# Mutating a minibinder against a Cystobacterineae metal-dependent hydrolase

The target was a metal-dependent hydrolase from Cystobacterineae.

Target sequence: MGFPDSFNNIFAPPMRGQEFFIMSNRKAHSTVGAVVGSINAARCLPAGQASIHNIAEVLGGALGGVVGSRLPDIIEPAIHSHHRSFAHSVTVASGVATKGMSISADMASWCRDQAEMFRQRAVEHSARPDGSALAQLFYSLMEFLLHFAAGFVSGIPAGYVSHLAMDMTTPRSIPLVVRGF

Starting binder: MKKEEKEAFYEKVAAAGEDEDLPEFVIALKEFMKALPELKKIKDPEEEEKLIKKALKLLKKIVKVIKKILKDA

The predicted pose of the binder on its target:
């Protein structure tokens, strides 16, 4: 293992060499996952939804995309012969793209329905003379977090597919061409 | 968002995904989603207050991750 240039990358920020590329590759999957997750969540935003909830869903989608991008390595760590199972990776990506996107869209709609119920509860507490300020705040937080969850579930399949697509189209060696994307 | 701001944001989200808090976040979100049916059924103000206090502990973990993401966004 040659360390002259790699040595600088290992011990100084930024790192270089094969170990830096391996760490950069995992970070690239998470970064791409965040991007595609946020894009998918943004694509699924309902018309007429409040701006703060649109923001919550996009943020949730970014984090969901990161989680989704990690799932292939978590689920199959002992099966590192991904190259010999290239056809299975395409099949899995197609299945996640068709079924996972549909399931996540249904889950996101469900989350938004629950958020609307809690929005109404916050309004009820604000409208009543005996309403609770703590309950108003709590239900508004639940509304926000349910929109975040809607984005999160939308982002997971996008991140998962992005990880598999990167493995299929980019050799594990150096030529990751688009890091700013 | 500008290119530099986009890159910083996505790096922060990616870093949050690598944080040791991520498993706790996922667990907390899962527990939150499981608690929703009980919260939907609340009609008694005393029970409502008890459940709100219990649920706030779960929400704290989730909010911690969201704050981390938003801190530089």
């Amino acid at each position: 293992m040659g360390f002259p240039d790699s040595f600088n990358n290992i011990f100084a920020p930024p790192m270089r060499g094969q170990e830096f590329f391996i760490m950069s590759n995992r970070k690239a999957h998470s970064t791409v996952g965040a991007v595609v997750g946020s894009i998918n969540a943004a694509r699924c935003l309902p018309a007429g939804q409040a701006s703060i909830h649109n923001i919550a869903e996009v943020l949730g989608g970014a984090l969901g995309g990161v989680v989704g991008s990690r799932l292939p390595d978590i689920i199959e760590p002992a099966i590192h012969s991904h190259h010999r199972s290239f056809a299975h990776s395409v099949t899995v990506a197609s299945g996640v793209a068709t079924k996972g996107m549909s399931i996540s869209a249904d889950m996101a709609s469900w989350c938004r329905d629950q958020a609307e119920m809690f929005r109404q509860r916050a309004v009820e507490h604000s409208a009543r003379p005996d309403g609770s300020a703590l309950a108003q705040l709590f239900y508004s937080l639940m509304e926000f977090l349910l929109h975040f969850a809607a984005g999160f579930v939308s982002g997971i399949p996008a991140g998962y597919v992005s990880h598999l697509a990167m493995d299929m189209t980019t050799p594990r060696s150096i030529p990751l061409v688009v890091r700013g994307f | 968002m500008k290119k530099e701001e986009k890159e910083a944001f996505y790096e922060k989200v990616a870093a949050a995904g690598e944080d040791e808090d991520l498993p706790e976040f996922v667990i907390a979100l899962k527990e939150f989603m499981k608690a929703l049916p009980e919260l939907k059924k609340i009609k008694d103000p005393e029970e409502e207050e008890k459940l709100i206090k219990k649920a706030l502990k779960l929400l704290k973990k989730i909010v911690k991750v969201i704050k981390k993401i938003l801190k530089d966004a």

All structures and outcomes here were computational predictions, unconfirmed by experiment.

## Round 1: Phe9Val, Tyr10His and Lys40Asp

Phe9Val, Tyr10His and Lys40Asp together ranked far worse than the starting design, the first incumbent. In binder helix 1, Phe9 had rested against target Leu59 and Ala62, while Tyr10 had covered target Ala34 and Val35 and hydrogen-bonded to Ser38. Lys40, in helix 2, had hydrogen-bonded to target Gln114. Smaller side chains may have lost these contacts, but the variant could not be placed reliably.

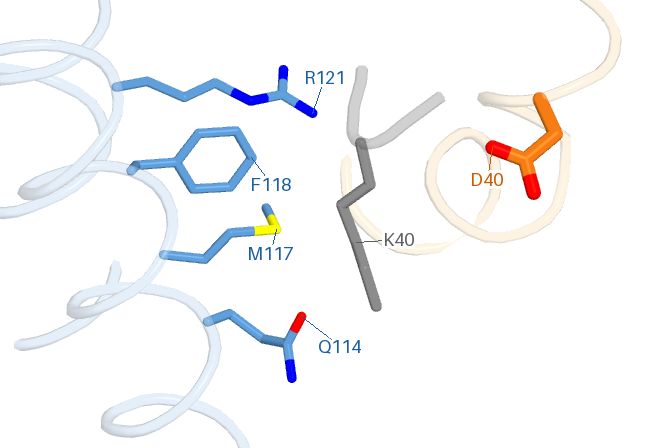
Lys40Asp overlaid on the earlier pose, with the old side chain gray, the new one orange and target Gln114, Met117 and Arg121 blue. Throughout, dashed lines are the polar contacts of just the one model drawn; the text counts only contacts that most of the models share.

## Round 2: Val13Lys

Val13Lys was expected to reduce affinity. The helix 1 valine had nestled among target Ala34, Ala62 and Leu63. No dependable pose emerged, but a long, charged lysine probably suited this nonpolar hollow poorly.

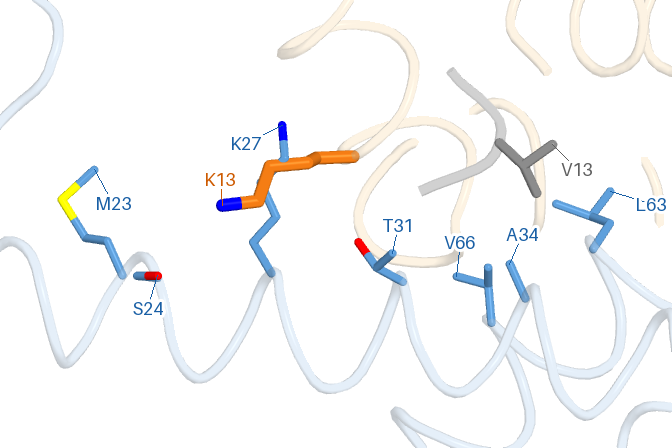
Val13Lys overlaid on the earlier pose, with target Thr31, Ala34 and Leu63.

## Round 3: Tyr10Leu, Gly17Ser and Lys40Met

With Tyr10Leu, Gly17Ser and Lys40Met, the design ranked worse. Leucine could not reproduce the tyrosine's hydrogen bond to target Ser38, nor methionine the lysine's to target Gln114. Gly17, in helix 1, had only grazed target Val66 and Arg70. The new pose was uncertain, and no single mutation could be blamed.

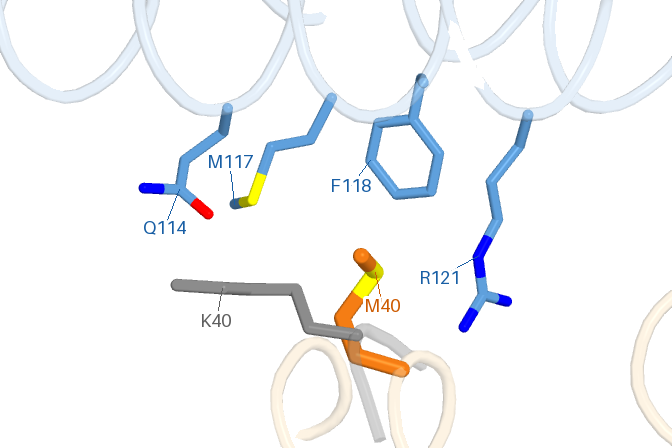
Lys40Met with target Gln114, Met117, Phe118 and Arg121.

## Round 4: Phe32Leu

Phe32Leu ranked better and became the incumbent. In helix 2, the phenylalanine had touched target Met142 and Leu146, whereas leucine kept only Met142. Binder Met33, Leu36 and Leu39 also lost contacts, so the contacts did not explain the gain. Perhaps the smaller side chain let the helix settle more comfortably.

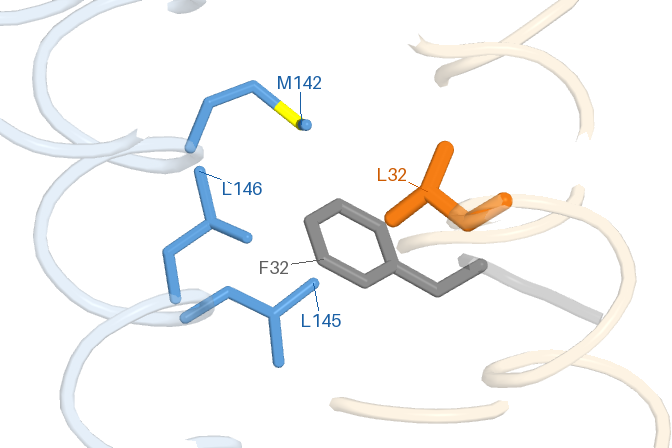
Phe32Leu with target Met142, Leu145 and Leu146.

## Round 5: Phe25Lys, Ile66Tyr and Ile69Phe

Combining Phe25Lys, Ile66Tyr and Ile69Phe was expected to reduce affinity sharply. Phe25 in helix 2 and both isoleucines in helix 3 had together covered target Leu63 and Phe148. Burying a charge is costly and larger rings need room, so either could have disrupted this patch, though the variant's placement was unresolved.

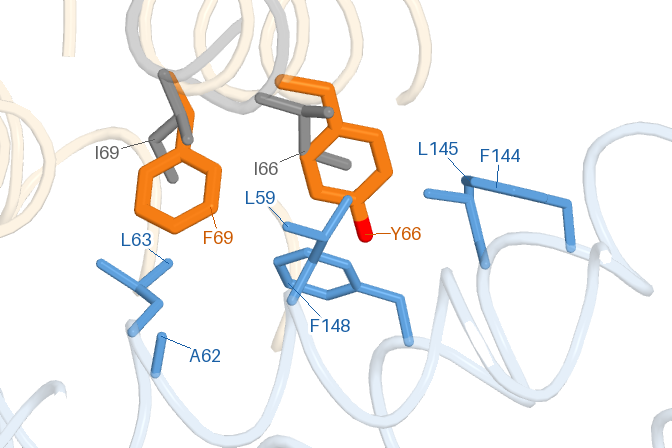
Ile69Phe and Ile66Tyr with target Leu59, Leu63 and Phe148.

## Round 6: Lys40Glu

Lys40Glu ranked worse. Glutamate kept the contact with target Met117 and the backbone hydrogen bond to target Arg121, but lost the bond to target Gln114. Nearby, binder Leu39 left target Phe138, and binder Met33 moved from target Leu146 to Trp110. The acid may have given up a hydrogen bond without adding packing in return.

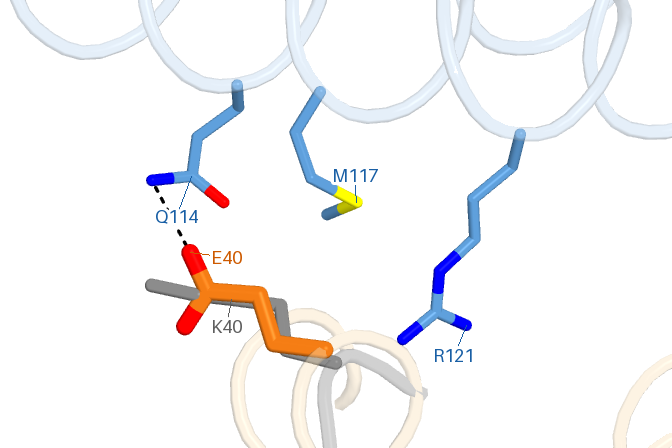
Lys40Glu with target Gln114, Met117 and Arg121.

## Round 7: Ile69Tyr

Ile69Tyr was expected to reduce affinity. Near the end of helix 3, both side chains met target Leu63, and binder Met33 gained contact with target Trp110. The contacts offered no clear cause, though a bulky ring with a polar hydroxyl may have fitted less well.

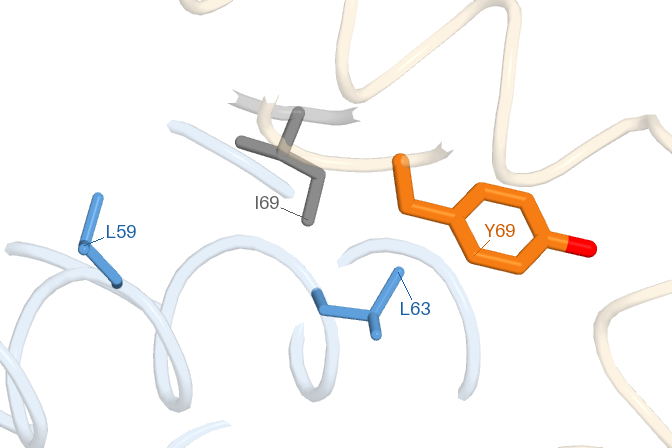
Ile69Tyr with target Leu59 and Leu63.

## Round 8: Lys40Met

On its own, Lys40Met ranked about the same and was not kept. Methionine lost the hydrogen bond to target Gln114, retained target Met117 and Arg121, and reached target Phe118. Binder Leu36 also regained target Leu146. Extra nonpolar contact plausibly offset the missing bond, a compensation glutamate had not offered.

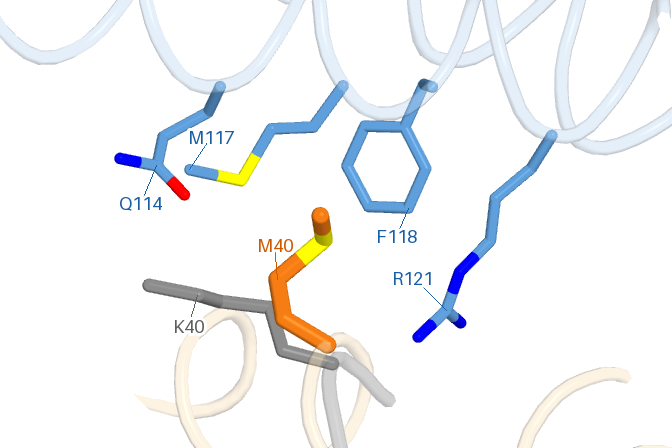
Lys40Met beside target Gln114, Met117, Phe118 and Arg121.

## Round 9: Gly17Phe, Met33Val and Ala55Phe

Gly17Phe, Met33Val and Ala55Phe left predicted affinity about unchanged, and the incumbent stayed. Binder Phe17 now leaned on target Leu63 and Val66, Val33 exchanged target Leu146 for Trp110, and Phe55 met target Phe138 as alanine had. However, binder Glu18 lost packing against target Arg26, as did binder Leu56 against target Phe138. Gains and losses may have cancelled.

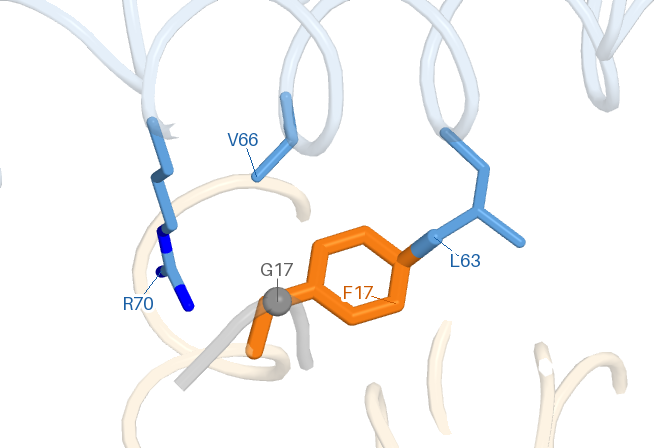
Gly17Phe with target Leu63, Val66 and Arg70.

## Round 10: Tyr10Phe, Leu32Phe and Leu39Pro

The variant carrying Tyr10Phe, Leu32Phe and Leu39Pro ranked worse. The binder shifted, and Phe10, lacking the hydroxyl that had bonded to target Ser38, lay against target Met107. Pro39 touched target Met117, whereas leucine had met target Phe118 and Phe138. Proline tends to disrupt helices, and Leu32Phe undid an earlier gain, so all three mutations were plausible contributors.

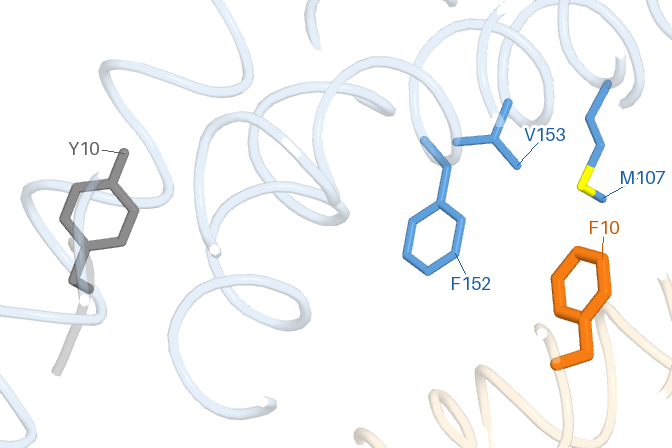
Tyr10Phe with target Met107, Phe152 and Val153, the old binder overlaid on the new pose.

## Round 11: Met33Leu

Met33Leu ranked roughly level with the incumbent and was not adopted. The helix 2 methionine had rested on target Leu146, while leucine only brushed that residue and target Trp110. Close packing here seemed to contribute little.

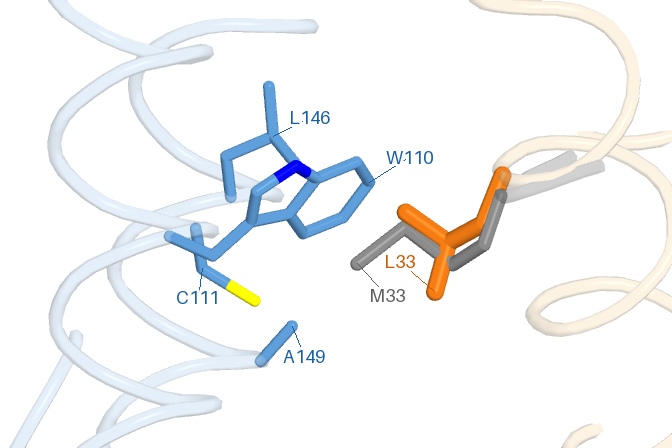
Met33Leu with target Trp110, Cys111, Leu146 and Ala149.

## Round 12: Lys6Met, Tyr10Leu and Glu18Gln

Together, Lys6Met, Tyr10Leu and Glu18Gln were expected to reduce affinity. In a shifted pose, binder Met6 found target Met107 and Val153, where lysine had lacked a stable partner. Binder Leu10 lost the tyrosine's site around target Ser38, and neutral Gln18 lost the salt bridge to target Arg26. The new contacts apparently could not replace the old anchors.

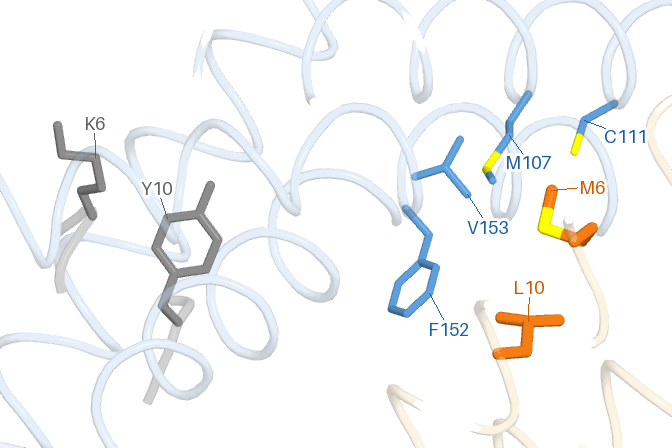
Tyr10Leu and Lys6Met with target Met107, Phe152 and Val153, the old binder overlaid on the new pose.

## Round 13: Phe9Met, Glu48Ala and Ile62Tyr

Phe9Met, Glu48Ala and Ile62Tyr ranked far worse. Binder Phe9 had touched target Leu59. In helix 3, Glu48 had hydrogen-bonded to target His125 and Tyr139, and Ile62 had met target Leu145. Alanine could not supply those bonds, but with three mutations and no trustworthy pose, the cause remained open.

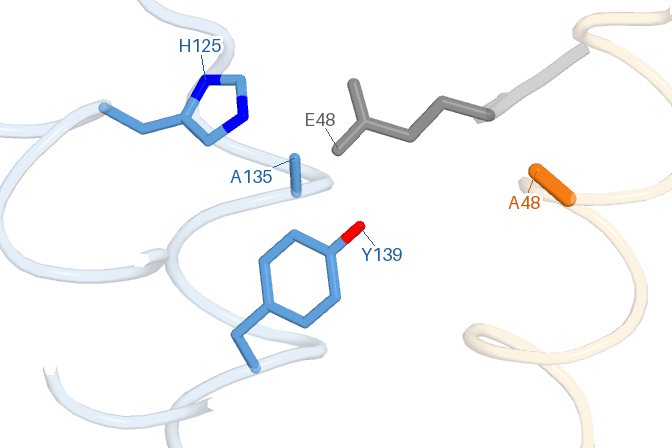
Glu48Ala overlaid on the earlier pose, with target His125, Ala135 and Tyr139.

## Round 14: Leu36Ser, Lys40Met and Lys67Val

Leu36Ser, Lys40Met and Lys67Val were expected to enhance affinity greatly, and all three joined Phe32Leu in the new incumbent. In helix 2, Leu36 had lain against target Trp110 and Phe118. Serine kept the Phe118 contact and hydrogen-bonded to target Gln114, the former partner of binder Lys40. Met40 spread across target Met117, Phe118 and Arg121, preserving its backbone bond. Position 67, in helix 3, had no lasting target contact before or after.

Lys40Met alone had been neutral, which suggested cooperation: serine may have satisfied the glutamine while methionine supplied packing. Neither Leu36Ser nor Lys67Val was tested alone, so the credit belonged to the set.

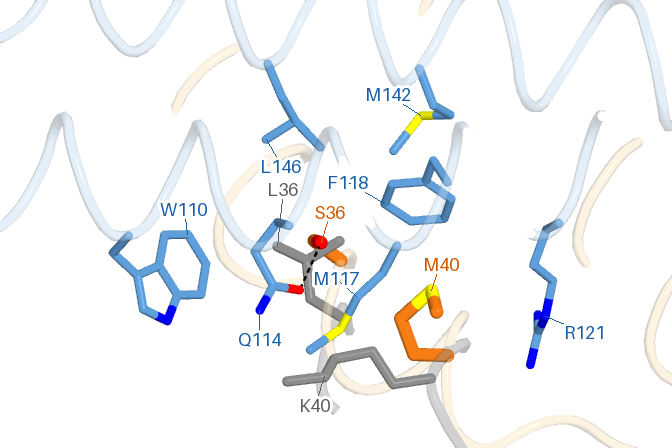
Lys40Met and Leu36Ser with target Trp110, Gln114, Met117, Phe118 and Arg121.

## Round 15: Ile66Val

Ile66Val ranked worse than the new incumbent. Both helix 3 side chains touched target Phe148, so no lost partner explained the result. Valine, one carbon smaller, may have filled the space less snugly.

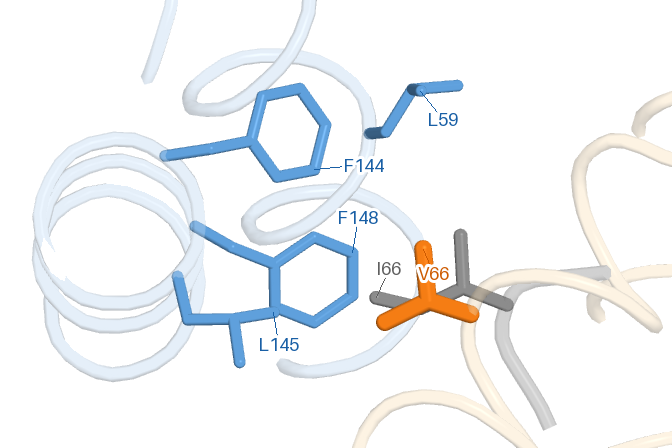
Ile66Val with target Leu59, Phe144, Leu145 and Phe148.

## Round 16: Lys3Gln, Ala35Thr and Ile66Val

With Lys3Gln, Ala35Thr and Ile66Val, the design ranked far worse. Binder positions 3 and 35 had no consistent target partners in either form, while Val66 touched target Phe144 as well as Phe148. Elsewhere, binder Glu18 lost a salt bridge to target Arg70, and binder Phe9 and Ser36 lost packing against target Ala62 and Gln114, respectively. The larger drop than with Ile66Val alone suggested an indirect effect, perhaps from threonine's weaker preference for helices.

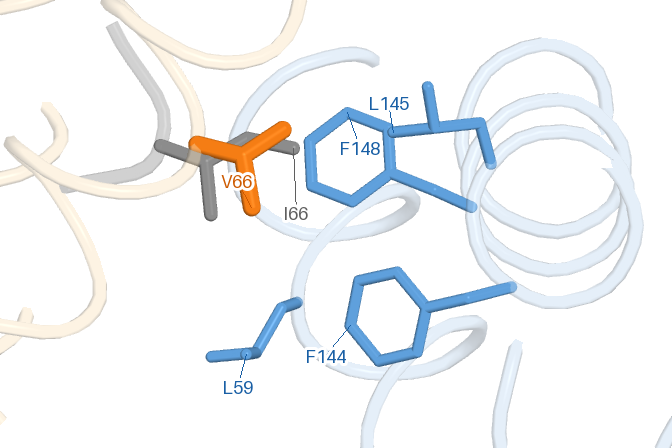
Ile66Val beside target Phe144, Leu145 and Phe148.

## Round 17: Val63Met

Val63Met was expected to leave affinity much the same and was not carried forward. The helix 3 valine had skimmed target Leu141 and Leu145. Methionine engaged the latter more fully, but binder Leu59 lost target Met142, possibly an even trade.

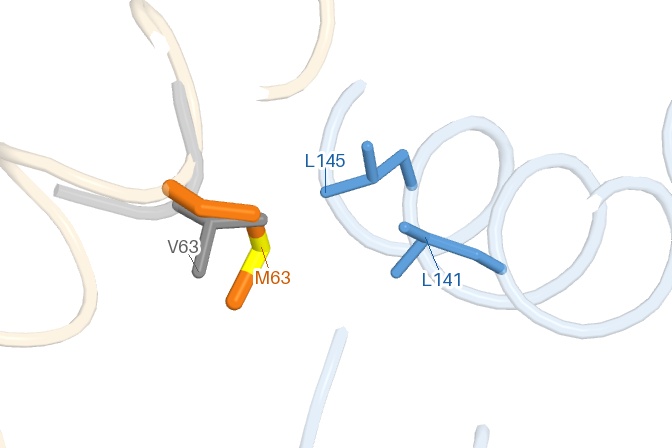
Val63Met with target Leu141 and Leu145.

## The resulting design

The best design came from round 14. It carried Phe32Leu, Leu36Ser, Lys40Met and Lys67Val, ranked far better than the start, and had a confidently predicted interface.

Final binder: MKKEEKEAFYEKVAAAGEDEDLPEFVIALKELMKASPELMKIKDPEEEEKLIKKALKLLKKIVKVIVKILKDA

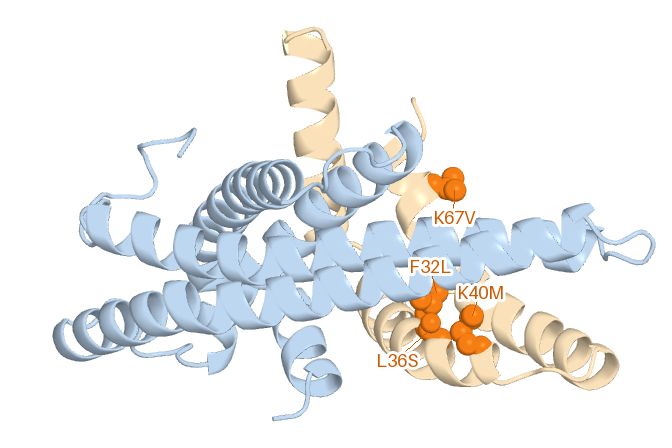
The final complex, with the target pale blue, the binder pale orange and side chains that differ from the start as orange spheres.

## What this target wants from a binder

The predictions favored a broad nonpolar face across three helices. Binder Phe9, Val13, Phe25, Ile66 and Ile69 covered the target patch around Leu59, Ala62, Leu63 and Phe148, while binder Leu39 met target Phe118 and Phe138. Fit seemed to matter more than bulk: leucine outranked phenylalanine at binder position 32, and isoleucine outranked valine at 66 and tyrosine at 69. Positions 33 and 63 tolerated other nonpolar residues.

The favored design also paired binder Tyr10 with target Ser38, binder Glu18 with target Arg26 and Arg70, and binder Glu48 with target His125 and Tyr139, although these polar anchors were only mutated in combinations. The largest predicted gain put a small hydrogen-bonding serine at binder position 36 and a flexible, nonpolar methionine at 40, alongside Val67.

The predictions disfavored lysine at binder position 13 and glutamate at 40. Less directly, combined mutations argued against a charge at 25, proline at 39 and removal of the polar anchors.